The surface this binder covers is mostly helical, with loops at its edges, and mixes charged and aromatic side chains. It belongs to the DNA damage-inducible protein DinB from an unclassified Chryseobacterium, possibly just one domain of it. The binder is a nanobody, with binding loops CDR1, CDR2 and CDR3, and each chain is numbered sequentially. All structures and binding effects here are computed, not measured.

Target: MTDFQKYIQRYLDVIPSADWKSEMEVWGERTTQLYQKLSGKEGDFAYAPGKWTLKEVLQHLIDSERIFAYRALRFSRKDKTPLPGWDETMYGETYLLNNRSVESLVDEFKSLRKSHVLFFKHLTEGQLAETGIANGNAISVKTLGQLIVGHNIHHLNVIKERYLPILKQTS

Starting nanobody: EVQLVESGGGLVQAGESLRLSCAASGSIRGAFFVGWYRQPPGKQREGVAAIYGPDDEDYAESVKGRFAISKANAKNTVYLQMNSLRPEDTAVYYCKVGKGSGEYWGQGTQVTVSS

Co-folded model of the target and the binder:
Amino acid sequence: MTDFQKYIQRYLDVIPSADWKSEMEVWGERTTQLYQKLSGKEGDFAYAPGKWTLKEVLQHLIDSERIFAYRALRFSRKDKTPLPGWDETMYGETYLLNNRSVESLVDEFKSLRKSHVLFFKHLTEGQLAETGIANGNAISVKTLGQLIVGHNIHHLNVIKERYLPILKQTS
Amino acid sequence: EVQLVESGGGLVQAGESLRLSCAASGSIRGAFFVGWYRQPPGKQREGVAAIYGPDDEDYAESVKGRFAISKANAKNTVYLQMNSLRPEDTAVYYCKVGKGSGEYWGQGTQVTVSS
């Protein structure tokens, strides 16, 4: 496997069942529930210098999902135009979340996820099998949908392992 | 394009530590992969440590708990901290970066661990 294929597989491996479409809805709800329990102060928490705040992690999930779904949309329509990558660190440096509430970000995330659950639900197996070039690498519509789920789970695992233990200690 | 230059190799005794550096000529921001491989004498190149995406670290079983990979995006540098070195860690160590459609390799740095 190429290093790119290993990178993708690490996100696919965290999906707990073969039914990734159902998992997309389930993990969207779990993300919502986790964030709805946070106070405004907790939304601005980062577990170490140079790490994202919890709001920034959610904005990153929103940004990544928009990009993955945009790629999935174009490739599902047999659009073979090569699509660029993005620099998630540079995007993170642009986040201006001081005046955005956790609730506002959750509302955006929920709306985005609901749209994508419906989008992938109505794709045929042939559309899911369509491929295109993203960031110089071949990828299928199905794999892009799975990345939304696996990337979401990955970041929830990071939150559970790195953020929540510290926040619980200060409560 | 990204050019990679490793440094920090050398001759050390078993149990000692070394820190390898990999300086990139271009930005490593947005790399889906940064990592270290090694080629022991007479053997094929093998993976040692990697960071996938921004923060997902992976290690070969033979180096877990002894080696630590890190990156400093602001310095365009990847590091490998090697502790509790053993003679079987003797190899040429190579830095690798995966970005976009490209996979870029350094020329390697020799690490020799005497018994």

Each trial mutates the best design so far, initially the starting nanobody, and is compared with it.

Is it true that Gly30Ile + Gly53Ala + Asp56Gly would leave binding unaffected? No, predicted binding drops sharply, and the complex cannot be modelled reliably. The binder's Gly30 in CDR1 and Gly53 in CDR2 only graze the target's Asp87 and Tyr7, while its Asp56 forms a salt bridge with the target's Arg10. Losing that charge pair may hurt, as may adding side chains where there were none.

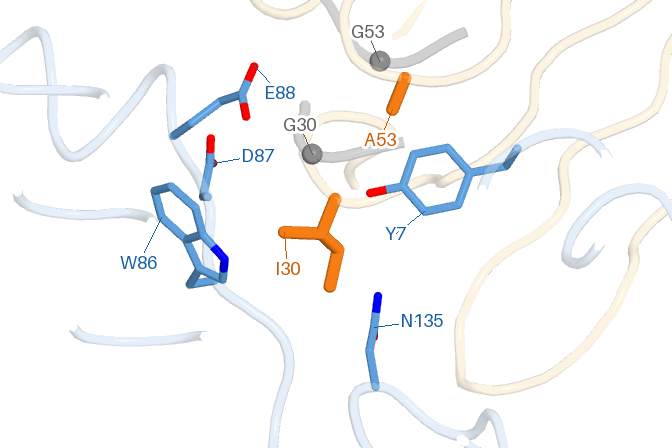
Gly30Ile and Gly53Ala near the target's Tyr7 and Asp87, with old side chains gray, new ones orange and target residues blue. The close-ups each come from a single predicted structure, whose polar contacts are dashed; the description keeps to bonds found in a majority of the models.

Does the Gly30Leu + Asp55Gly + Ser101Tyr variant bind less well than the best design so far? Yes, far less well in the prediction, with no dependable placement. Glycine cannot make a side-chain hydrogen bond to replace the link from Asp55 to the target's His154. Bulk also arrives at position 30 and at CDR3's Ser101, which rests against the target's Gly136. Any of these could be responsible.

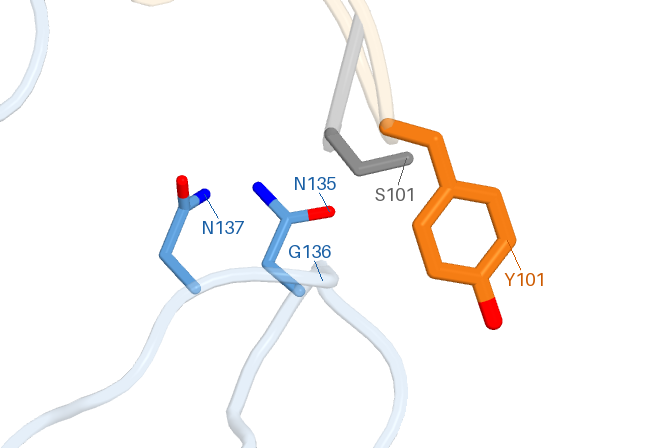
Ser101Tyr, overlaid on the earlier design's pose, beside the target's Asn135, Gly136 and Asn137.

Following Arg29Tyr + Asp56His, how does the binder compare? It is predicted to bind much worse, and its position becomes uncertain. Arg29 in CDR1 pairs with the target's Glu93, and Asp56 with the target's Arg10. Neither replacement keeps the original charge, so lost salt bridges are a plausible cause.

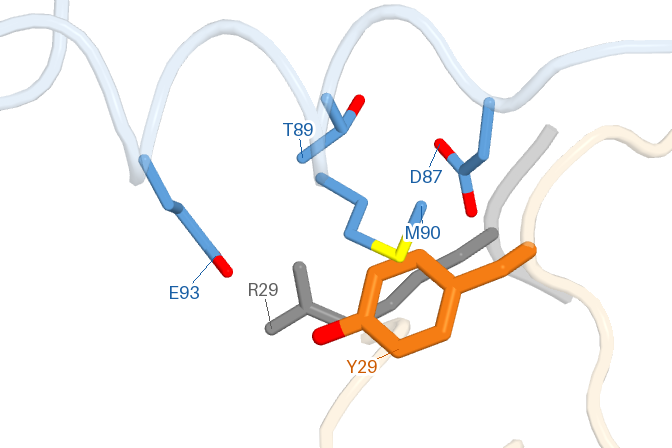
Arg29Tyr with the target's Asp87, Thr89, Met90 and Glu93.

Is the Phe32Tyr + Tyr52Ser + Ser101Asn variant worse at binding? Yes, far worse as modelled, with no trustworthy arrangement of the complex. The binder's Phe32 nestles against the target's Asp3, Phe4 and Tyr7, and its Tyr52 lies over Lys6, Tyr7 and Arg10. Adding a hydroxyl to one ring and deleting the other may disrupt this packing, though the larger side chain near the target's Gly136 could also contribute.

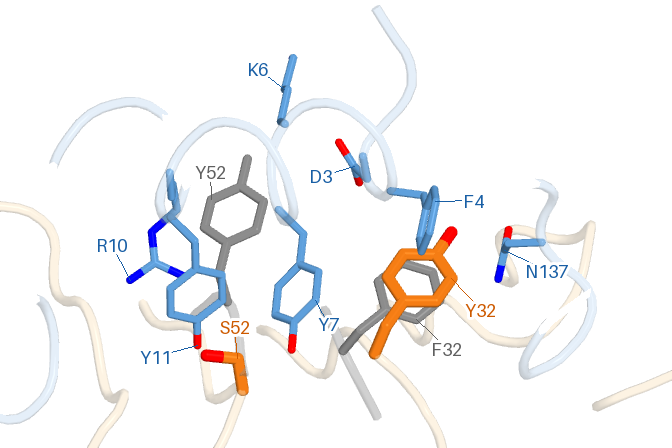
Phe32Tyr and Tyr52Ser with target residues including Phe4, Tyr7 and Arg10.

What is the binding outcome of Tyr52Asp + Ser101Leu? A large predicted reduction, leaving the binder without a clear position. Aspartate might seem a match for the target's Lys6 and Arg10, but it gives up the broad ring that covers them and Tyr7. Leucine may also crowd the target's Gly136, so the blame cannot be assigned.

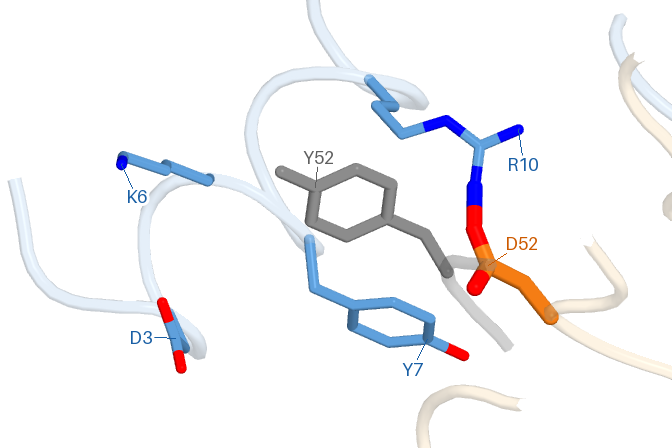
Tyr52Asp facing the target's Asp3, Lys6, Tyr7 and Arg10.

Would Tyr52Val + Gly53Leu + Asp55Ile leave binding as it is? No, computed binding falls steeply, and no reliable complex emerges. These CDR2 mutations shrink one side chain beside the target's Tyr7, enlarge its neighbour, and replace a hydrogen-bond partner of the target's His154 with hydrocarbon. Extra hydrophobicity probably cannot substitute for shape and polar pairing.

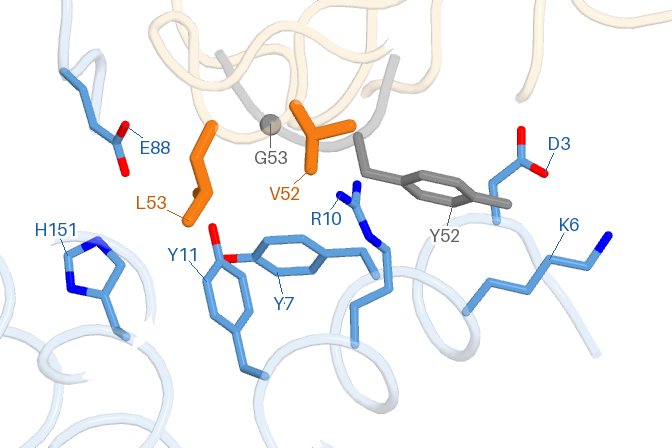
Tyr52Val and Gly53Leu near the target's Tyr7, Arg10 and Glu88.

Does the Tyr52Phe + Gly100Tyr variant bind less well? Yes, it is expected to bind far less well, and how it would sit is unclear. Position 52 keeps its ring and loses only a hydroxyl. The more drastic change is in CDR3, where the backbone of Gly100 hydrogen-bonds to the target's Asn137, although this trial cannot separate the two.

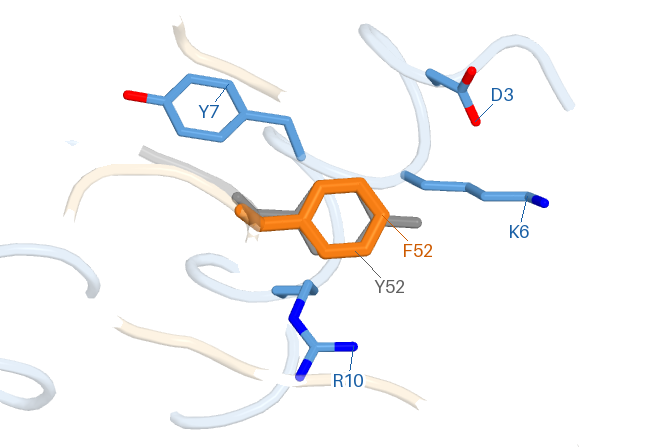
Tyr52Phe alongside the target's Lys6, Tyr7 and Arg10.

After Ser101His + Glu103Tyr, how does the binder fare? Much worse in the prediction, which fails to settle on a placement. Glu103 in CDR3 lies near the target's similarly negative Asp3, so removing its charge looks helpful on paper. Any such relief may be outweighed by introducing rings there and against the target's Gly136.

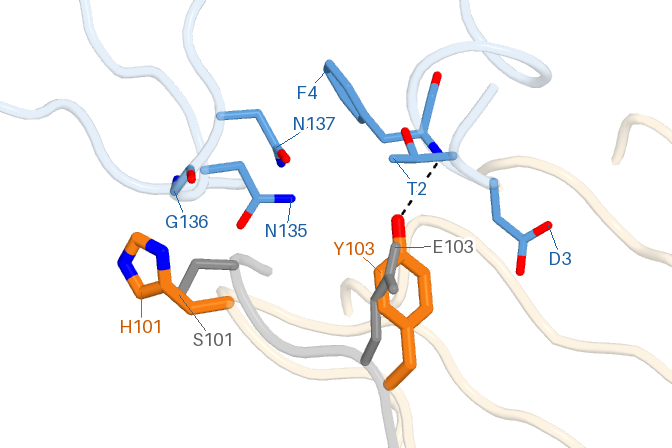
Ser101His and Glu103Tyr with target residues including Asp3 and Gly136.

Is the Gly100Lys variant a poorer binder than the best design so far? Yes, far poorer as computed, with no convincing bound arrangement. This mutation stands alone, so the loss belongs to position 100. Glycine may allow a backbone shape or close approach needed for the hydrogen bond to the target's Asn137, which would also fit the earlier result with tyrosine.

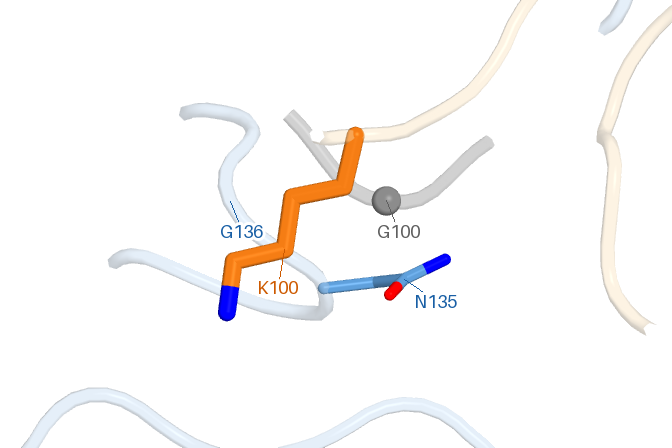
Gly100Lys beside the target's Asn135 and Gly136.

What does Phe33Leu + Pro54Tyr + Asp58Glu do to binding? It brings a predicted improvement, and all three mutations are carried forward. Leu33 in CDR1 keeps the contact with the target's Asp3, and Glu58 in CDR2 keeps the salt bridge to Arg10. Where Pro54 simply leaned on the target's Glu88, Tyr54 hydrogen-bonds to it through the backbone and reaches the target's Trp52. The binder's Arg29 also gains contact with Asp87, while its Tyr52 and Lys96 lose their packing against Lys6 and Asp3, respectively. Tyr54's new contacts are an appealing explanation, but no variant isolates them.

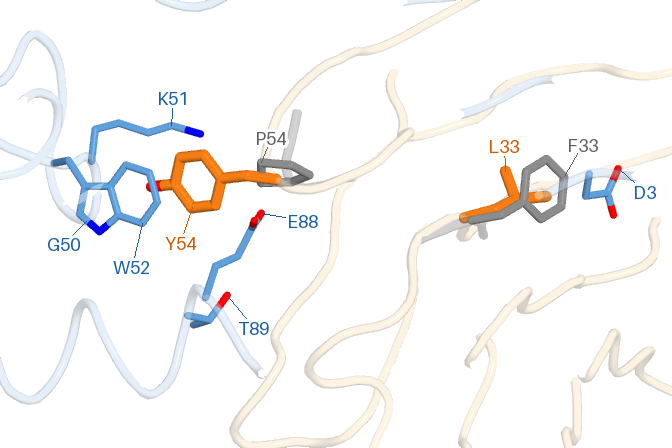
Pro54Tyr and Phe33Leu with the target's Asp3, Trp52 and Glu88.

Is it true that Phe32Leu + Leu33Phe would make no difference to binding? No, predicted binding falls a long way, and the binder cannot be placed with any assurance. The swap removes the ring lying against the target's Asp3, Phe4 and Tyr7. Since the starting design holds a defined position with Phe33, losing Phe32 is the likelier cause.

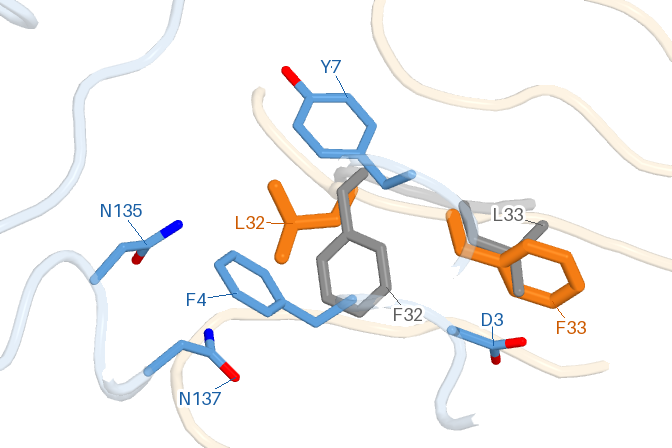
Phe32Leu and Leu33Phe near the target's Asp3, Phe4 and Tyr7.

Does the Leu33His + Ser101Thr + Glu103Asn variant bind less well than the best design so far? Yes, far less well according to the prediction. His33 and Thr101 retain the contacts with the target's Asp3 and Gly136, while Asn103 gives up both the repulsion and the packing of Glu103 against Asp3. The binder's Tyr37 even gains a hydrogen bond to Asp3, and its Tyr52 meets Lys6 again. These contacts do not explain so large a loss.

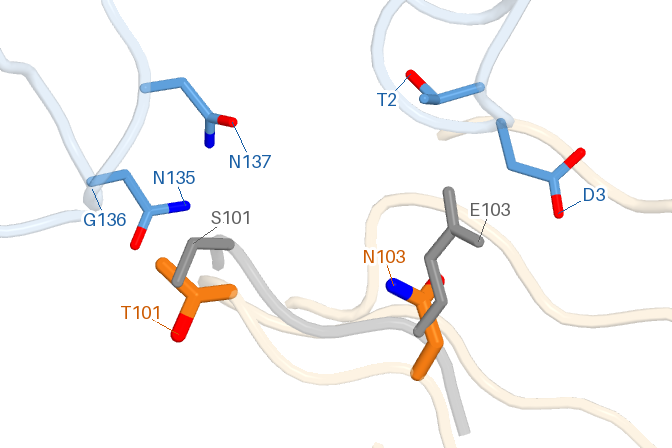
Ser101Thr and Glu103Asn with target residues including Asp3 and Gly136.

Following Tyr52Val alone, how does the binder compare? It is predicted to bind worse. Valine still touches the target's Tyr7 and Arg10, and the binder's Tyr54 picks up Thr89. However, the binder's Asp56 loses its packing against His154, and Glu58 its packing against Arg10. A large side chain at 52 may therefore help seat the rest of CDR2.

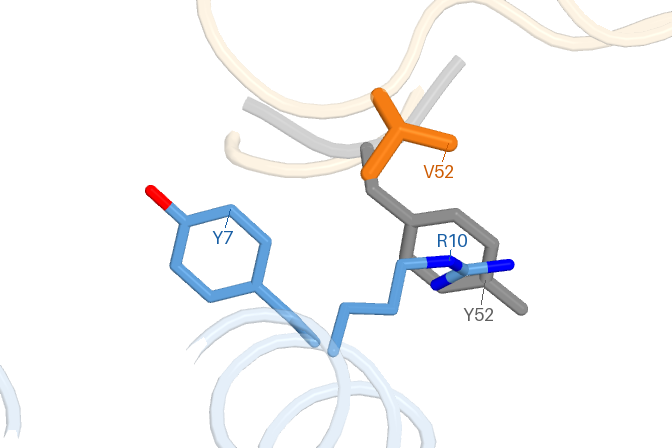
Tyr52Val beside the target's Tyr7 and Arg10.

Is the Arg29Tyr + Lys96Arg + Glu103Leu variant worse at binding? Yes, much worse as modelled, and its placement is unresolved. Arg29Tyr again removes the charge that pairs with the target's Glu93 and alters the contact with Asp87. The other mutations reshape CDR3 around the target's Asp3, where Lys96 forms a salt bridge and Glu103 sits close. Arg29 may matter, but it is never changed alone.

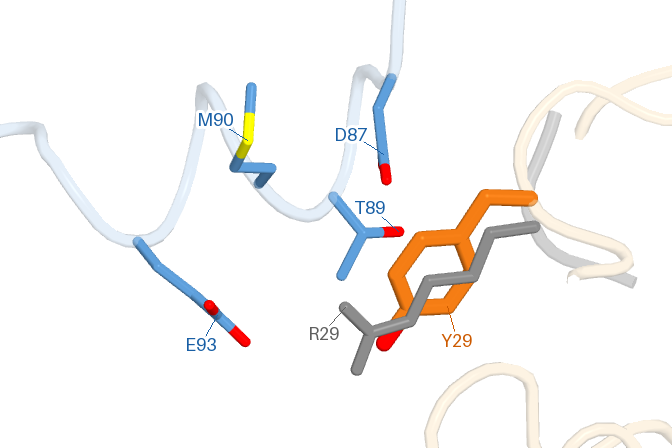
Arg29Tyr near the target's Asp87, Thr89, Met90 and Glu93.

What is the binding outcome of Gly98Ser? A predicted improvement, so the serine is kept. Gly98 in CDR3 has no lasting contact with the target, whereas Ser98 sits against the target's Asp3 and hydrogen-bonds to it. A small hydroxyl suits a carboxylate, and probably adds this bond without crowding its neighbours.

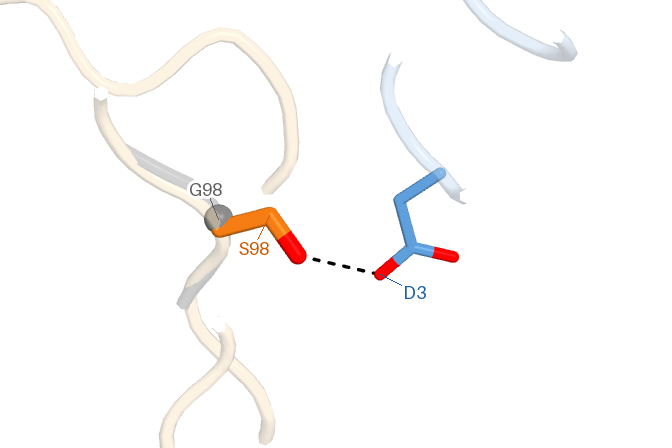
Gly98Ser next to the target's Asp3.

Would Leu33Asn leave binding unaffected? No, predicted binding drops heavily. Leucine fits against the target's Asp3, while asparagine only brushes it. Phenylalanine also serves here and histidine appears only in a much poorer variant, suggesting that this position needs nonpolar bulk even though it faces a charged residue.

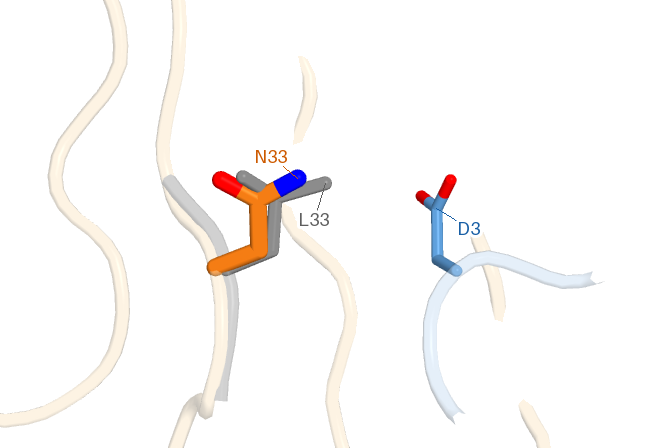
Leu33Asn next to the target's Asp3.

Does the Ile28Leu + Tyr52Trp variant bind less well than the best design so far? No, it is predicted to bind better, and both mutations are kept. Position 28 in CDR1 makes no persistent target contact with either side chain. The binder's Trp52 still covers the target's Tyr7 and Arg10 and also reaches Lys6. Its broader ring plausibly explains the gain, consistent with the loss for valine, but an indirect effect of Leu28 cannot be excluded.

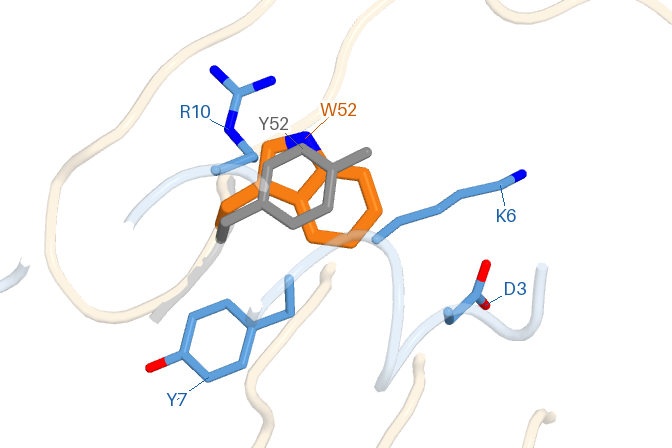
Tyr52Trp with the target's Asp3, Lys6, Tyr7 and Arg10.

The overall best design combines Ile28Leu + Phe33Leu + Tyr52Trp + Pro54Tyr + Asp58Glu + Gly98Ser. It is predicted to bind far better than the starting nanobody, with a confidently modelled interface.

Final nanobody: EVQLVESGGGLVQAGESLRLSCAASGSLRGAFLVGWYRQPPGKQREGVAAIWGYDDEEYAESVKGRFAISKANAKNTVYLQMNSLRPEDTAVYYCKVSKGSGEYWGQGTQVTVSS

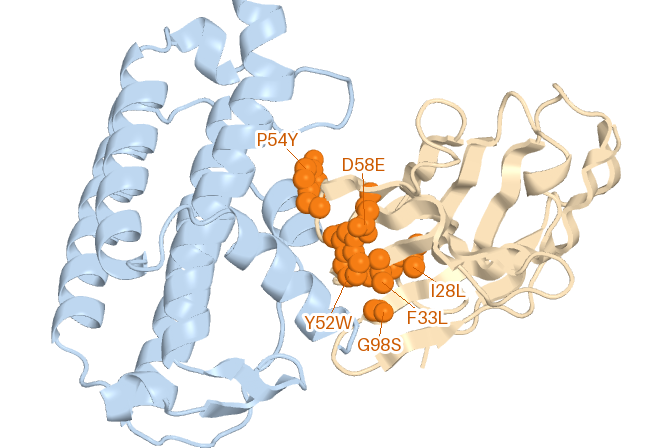
The final complex, with the target pale blue, the binder pale orange and side chains that differ from the start as orange spheres.

What does this target want from a binder? The predictions favor aromatic cover over its helix from Asp3 to Arg10, with phenylalanine at binder position 32 and a large ring at 52, tryptophan in the best design. Around the target's Asp3, they favor nonpolar Leu33, the hydroxyl of Ser98 and the positive charge of Lys96. The best design also sets acidic side chains at 56 and 58 against the target's Arg10, Asp55 by His154 and Arg162, Arg29 against Glu93, and Tyr54 against the target's Trp52 and Glu88.

The clearest predicted penalties come from replacing Gly100 with lysine, putting asparagine at 33 and shrinking 52 to valine. With less certainty, because these mutations only occur in combinations, the predictions also discourage breaking salt bridges, enlarging Gly30, Gly53 or Ser101, and replacing Glu103, which in the final model hydrogen-bonds to the backbone of the target's Asp3 despite their like charges.